# Side-chain swaps in a minibinder against a YcfA family protein

The target was a small protein of the YcfA family.

Target sequence: MKKISPTDWKTQVRIFEKAGCTFIRQSGDHLIFHHPSAKRAVVIPRYDEVPVTIILNNMKTIGMTREDYLRQIHE

The site centred on a target helix carrying V52, T53, I54, L56, N57 and K60. Target P51, Y47 and H30 lay nearby, with the charged R40, E49 and R66 around the margins.

The starting design was an 84-residue minibinder: SRREDLRAVREAARERDAAKRRFAGLLPGPHGREARRFAQEADSQVQALLDYARDGDEPDDFGEALSDWHEWLERESRRLARLQ

Backbone model:
Amino acid sequence: MKKISPTDWKTQVRIFEKAGCTFIRQSGDHLIFHHPSAKRAVVIPRYDEVPVTIILNNMKTIGMTREDYLRQIHE
Amino acid sequence: SRREDLRAVREAARERDAAKRRFAGLLPGPHGREARRFAQEADSQVQALLDYARDGDEPDDFGEALSDWHEWLERESRRLARLQ
Repeated sequence: MKKISPTDWKTQVRIFEKAGCTFIRQSGDHLIFHHPSAKRAVVIPRYDEVPVTIILNNMKTIGMTREDYLRQIHE
Repeated sequence: SRREDLRAVREAARERDAAKRRFAGLLPGPHGREARRFAQEADSQVQALLDYARDGDEPDDFGEALSDWHEWLERESRRLARLQ
């Protein structure tokens, strides 16, 4: 069983843009994205190590499954 | 359960506040940016835990997120403690 692990913020941007997120703006250290399926913005902090809690919350926001996320990590 | 998860979020918020107080002395010095980033990241993670407790669909995800919070808090607290 593979775990979701922290990544740098650029990896998060790549994954969520491929999943349909569109960059809107930066607010301080945070990148703000929209997704057509989401009720709220996806927020990615510009960290070298984005915590798993934030990754899991953003996946839930756009309806991305663990399987889909792990597939994207390896592409 | 949701009630248990919300209780855990309140505990995480108290842990966050205690950590902020513990490292507040770094704010005016050469490590102030790092102390502010720590506080901002802690706020973001506790908010994410709250969002999961309120809206989470998958029973194991909250536990995974909570474990990540404790691991992050322990690691970052050790890092900041070396700066004091």

It faced the site with its second and third helices and the loop between them. Each step applied one or two swaps to the template, meaning the best design so far, and was judged against it. All structures and outcomes here came from a structural model, so they are plausible predictions that no experiment has checked.

## Helix 2 and the connecting loop

Step 1 made the swap S44N in helix 2, where the serine only grazed target H30 and I54. Predicted binding was weaker. The variant could not be placed reliably on the target, leaving the cause unclear.

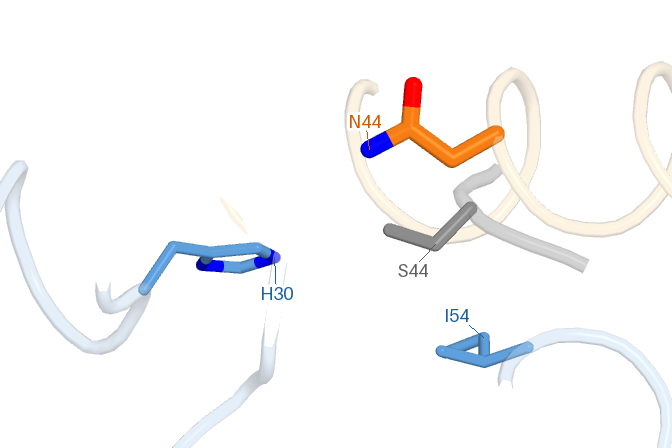
S44N beside target H30 and I54, with the old side chain in gray, the new one in orange and target residues in blue. Each close-up shows one of several predicted models, with close polar atoms joined by dashes; the text counts only contacts that most of the models share.

Step 2, Y52T, replaced a tyrosine that lay against target L56, N57 and K60 and hydrogen-bonded to the backbone of L56. Modelled binding weakened. No dependable structure emerged, but a short, branched threonine probably could not cover the surface spanned by the ring.

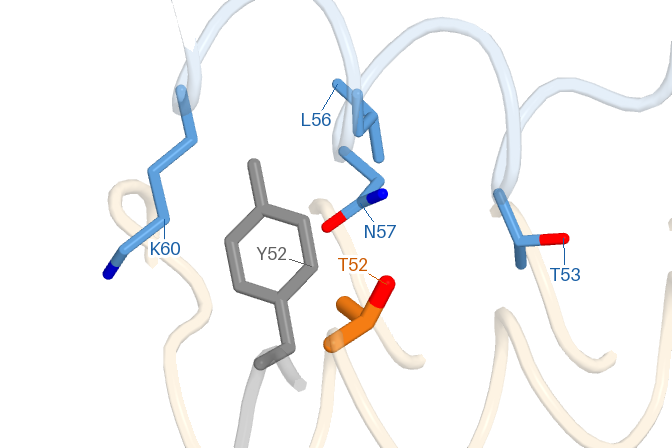
Y52T with target T53, L56, N57 and K60.

In step 3, D61H changed a loop aspartate that formed a salt bridge with target R66. The variant was predicted to bind more weakly. Its contacts were uncertain, although a mostly neutral histidine would be expected to give up the charge pairing.

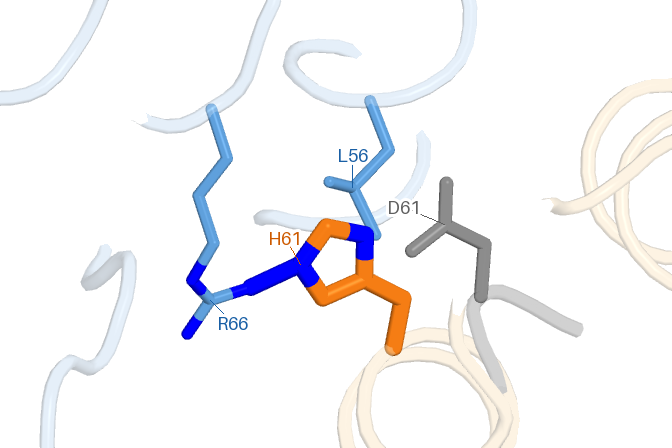
D61H near target L56 and R66.

## Helix 3 near target L56, and the flanks of helix 2

Step 4 combined S44A with E64G. Binder S44 brushed target H30 and I54, while binder E64 rested on target L56 and paired with R66. Computed binding was weaker, with no trustworthy placement. Glycine removes the side chain and tends to destabilize helices, but the effects of the two swaps could not be separated.

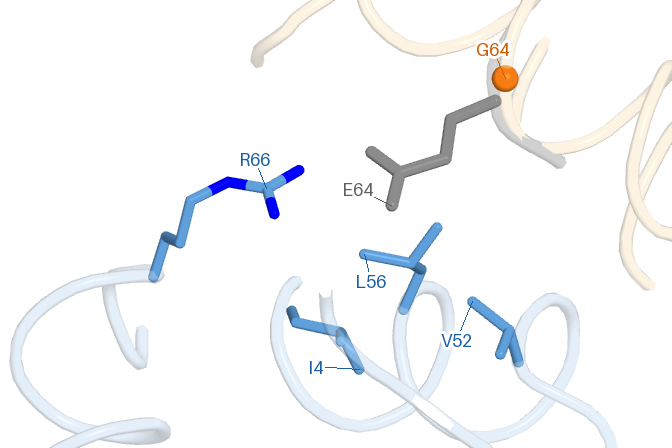
E64G, overlaid on the template's pose, with target I4, V52, L56 and R66.

Step 5 changed the same glutamate alone, with E64Y. Predicted binding again fell, and the tyrosine's position was unresolved. A ring could in principle pack against target L56, so the result suggested that the negative charge facing target R66 mattered.

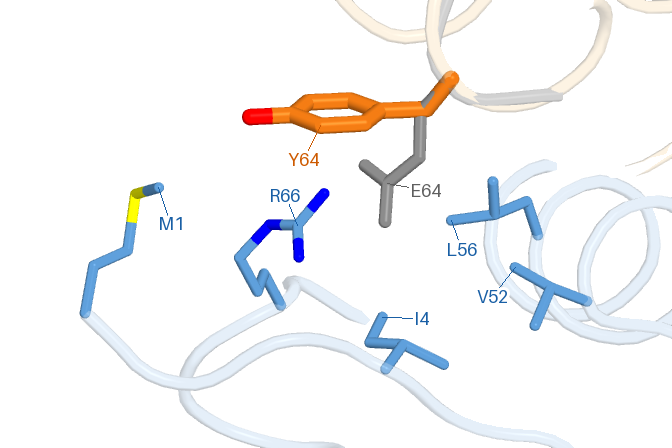
E64Y, superimposed on the template's pose, with target M1, I4, V52, L56 and R66.

Step 6 paired D51Q, at an aspartate in marginal contact with target R40 and N57, with E64S, at the glutamate spanning target L56 and R66. The pair gave weaker modelled binding and no reliable geometry. Neither swap could be blamed alone, though all three variants at binder position 64 had lost the acid and fared worse.

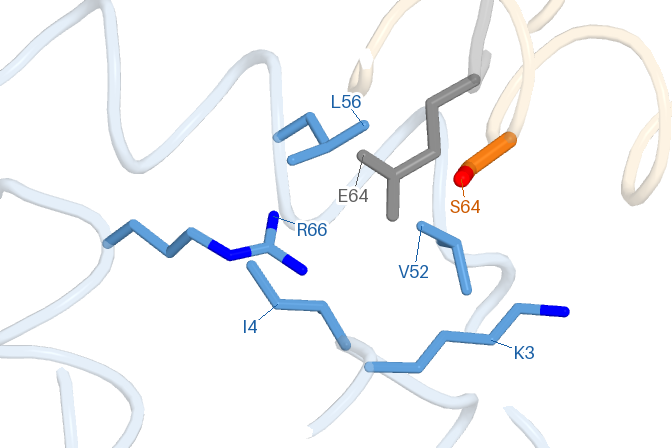
E64S with target K3, I4, V52, L56 and R66.

## The polar margins

In step 7, Q40H replaced a helix 2 glutamine that just reached target D29 and Y47. Binding was predicted to weaken. The glutamine's sparse contacts did not explain this, and the histidine's could not be established.

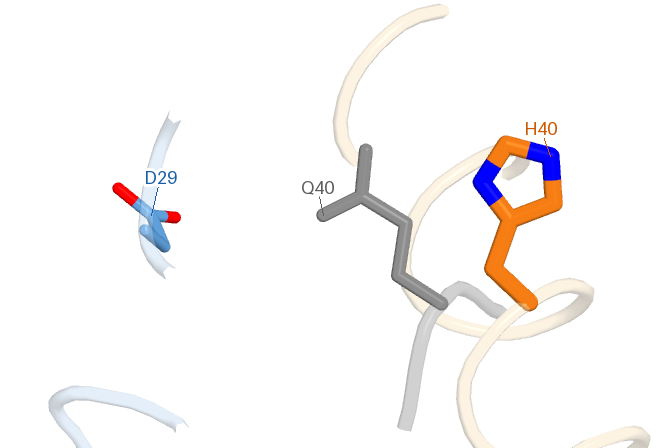
Q40H beside target D29.

Step 8, R75E, reversed the charge of a helix 3 arginine that formed a salt bridge with target E49. Predicted binding was essentially unchanged, and the swap was not kept. Although the variant's placement was uncertain, tolerance of a reversal suggested that this bridge contributed little to the template.

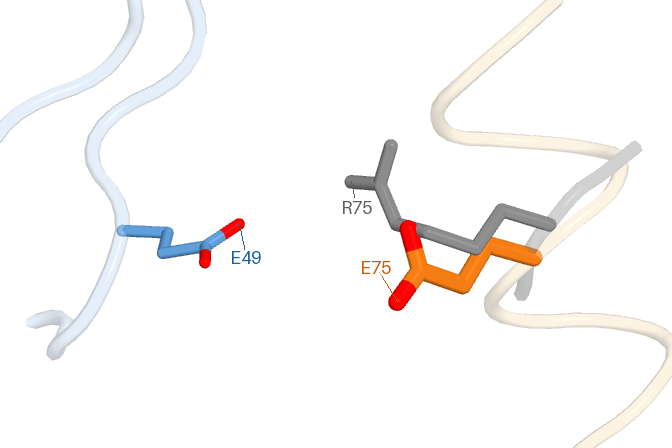
R75E beside target E49.

Step 9 put proline in place of the loop aspartate paired with target R66, as D61P. Computed binding was weaker, without a well-defined complex. Proline restricts the backbone, but the simplest reading of both D61P and D61H was the loss of the negative charge.

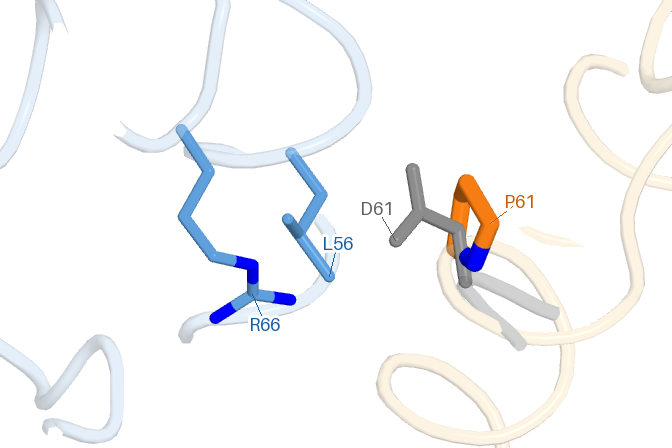
D61P, laid onto the template's pose, with target L56 and R66.

## The contact face of helix 2

Step 10 joined A48L, at an alanine resting against target N57, with R75Y, at the partner of target E49. Modelled binding declined, and the new contacts could not be assigned. Leucine may have crowded a closely packed position, although no variant tested it alone.

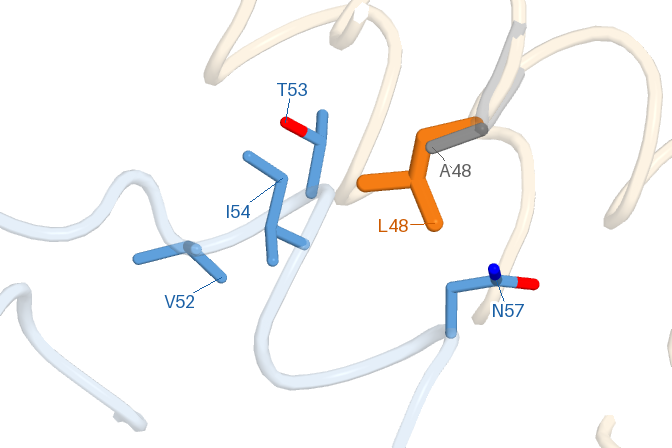
A48L, overlaid on the template's pose, with target V52, T53, I54 and N57.

In step 11, E41F replaced a glutamate that leaned on target Y47. The prediction was for weaker binding. With no reliable arrangement to inspect, one possible reason was that phenylalanine was too large for the space beside the target's ring.

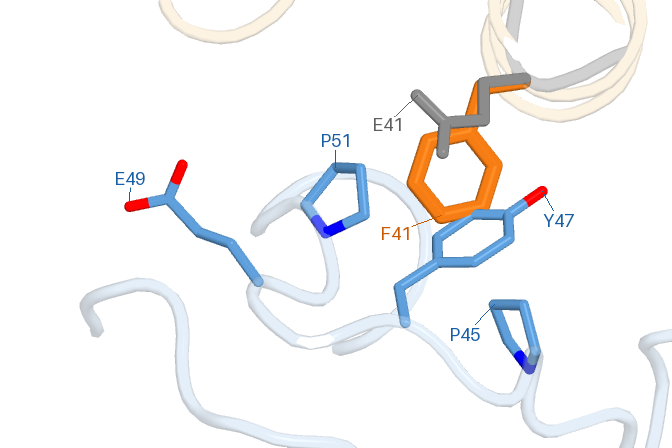
E41F, superimposed on the template's pose, with target P45, Y47, E49 and P51.

Step 12, Y52E, exchanged the tyrosine lying across target L56, N57 and K60 for an acid. Predicted binding weakened, and the complex was poorly defined. Glutamate might have paired with target K60, yet it fared worse just as threonine had, suggesting a need for the ring's broad surface or its hydroxyl.

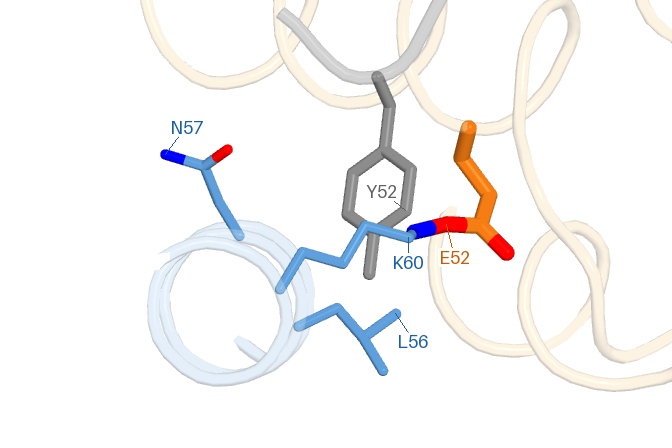
Y52E with target L56, N57 and K60.

Step 13 combined E41V and D51N. The glutamate had rested on target Y47, and the aspartate had only skimmed target R40 and N57. Predicted binding was much stronger, and this variant became the template. Binder V41 packed against both Y47 and P51 of the target, and binder N51 settled against target R40. Elsewhere, binder A48 gained contact with target I54 and binder Y52 gained a backbone hydrogen bond with target K60, which lost its salt bridge to binder D57.

A compact nonpolar valine plausibly suited the tyrosine and proline rings better than either a charged glutamate or a bulky phenylalanine. The two swaps arrived together, however, so the gain belonged to the pair.

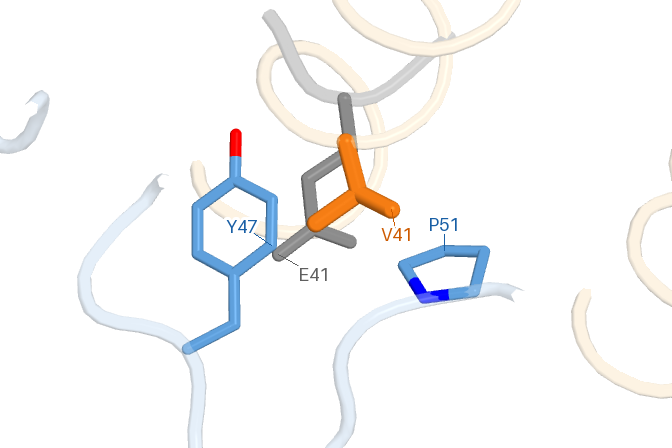
E41V with target Y47 and P51.

## Around target V52 and T53

Step 14 introduced D68A in helix 3. The aspartate had touched target V52 and hydrogen-bonded to target T53 and to the backbone of both residues. Modelled binding became much stronger, and the swap was carried forward. The alanine kept the contact with target V52. In the binder loop, G56 gained a backbone hydrogen bond with target K60 and P59 packed against the same lysine, while binder S44 lost a hydrogen bond to target H30.

Burying a carboxylate means stripping away its water, and the aspartate's hydrogen bonds may not have repaid that cost. Alanine also favors helices and may have let the binder seat better.

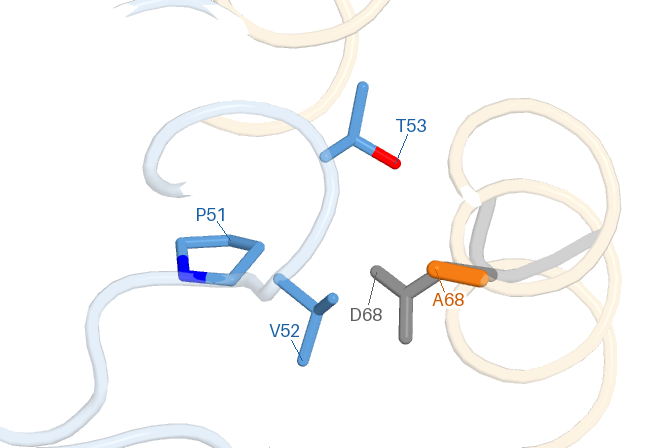
D68A with target P51, V52 and T53.

In step 15, Q45S shortened a helix 2 glutamine that stretched over target P51, T53 and I54. Predicted binding was much weaker, and the template stood. Serine hardly reached those residues. The binder loop also lost its G56 and P59 contacts with target K60 and its D61 bridge to target R66, although binder D60 now paired with that lysine. The glutamine's length probably supplied packing that held the wider interface in register.

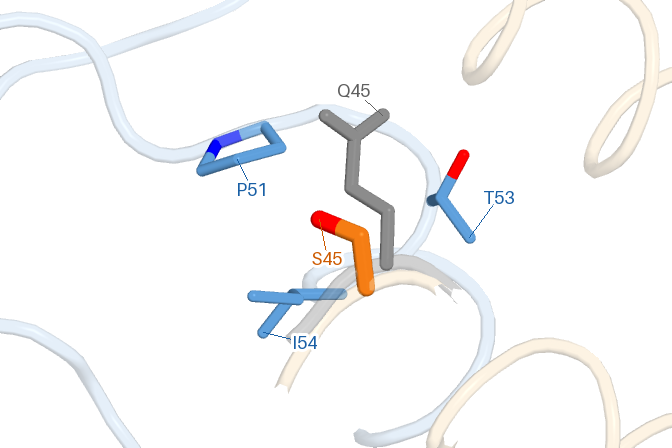
Q45S with target P51, T53 and I54.

Step 16 made the swaps P59D and A65Y. The proline had lain against target K60, while the alanine touched target L56 and shared a backbone hydrogen bond with target T53. Computed binding was far weaker, so neither was kept. Binder D59 formed a salt bridge with target K60. Binder Y65 retained the bond to target T53, contacted target L56 and N57, and hydrogen-bonded to the L56 backbone.

Meanwhile, binder A48 lost its contact with target I54, and binder Y52 lost its packing on target L56 and a backbone bond with target N57. The new tyrosine may have displaced helix 2, or losing the proline may have loosened the loop; the step could not distinguish the two.

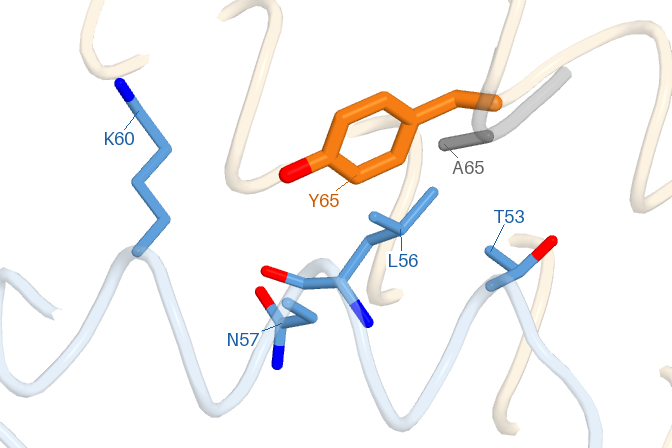
A65Y with target T53, L56, N57 and K60.

## Beside target H30 and Y47

Step 17, S44D, replaced a serine that in this template hydrogen-bonded to target Y47. Predicted binding was stronger, and the swap was retained. The aspartate hydrogen-bonded to both H30 and Y47 of the target. Further hydrogen bonds linked binder Q40 to target D29 and binder N51 to target R40, while binder D55 lost contact with target K60.

A carboxylate can accept hydrogen bonds on both oxygens, which probably suited these two donors. The similarly shaped but neutral asparagine had weakened predicted binding, though on an earlier template, so the comparison was only suggestive.

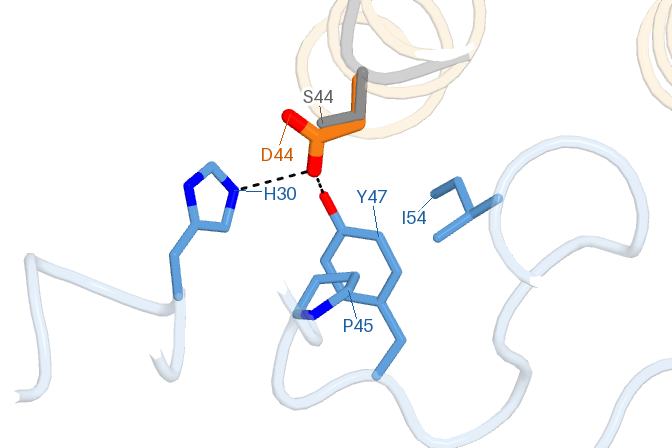
S44D with target H30, P45, Y47 and I54.

## The whole interface

The best design overall carried E41V, S44D, D51N and D68A. Its predicted binding was much stronger than that of the starting design, and its interface was modelled with confidence.

Final sequence: SRREDLRAVREAARERDAAKRRFAGLLPGPHGREARRFAQVADDQVQALLNYARDGDEPDDFGEALSAWHEWLERESRRLARLQ

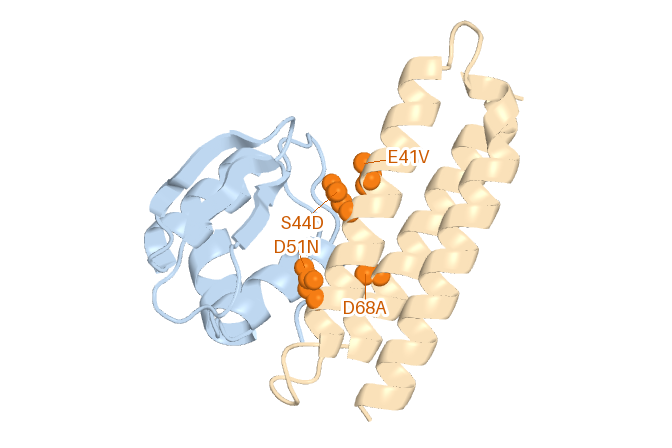
The final complex, with the target in pale blue, the binder in pale orange and side chains that differ from the start as orange spheres.

Along binder helix 2, the predictions favored side chains sized to the target's surface: a long glutamine at 45 over target P51, T53 and I54, a tyrosine at 52 across target L56, N57 and K60, and an aspartate at 44 between target H30 and Y47. A compact valine at 41, against target Y47 and P51, was favored jointly with a neutral asparagine at 51, beside target R40. On helix 3, alanine was strongly preferred to aspartate at 68, facing target V52. Acids at binder 61 and 64 appeared worth keeping opposite target R66, whereas the charge at binder 75 mattered little in the starting design.

The predictions argued against shortening binder Q45 or Y52, and against phenylalanine at 41 or histidine at 40. Less certainly, because the evidence came from paired swaps, they disfavored enlarging binder A48 or A65 and replacing binder P59. Added hydrogen bonds and salt bridges appeared useful only where the central packing was preserved.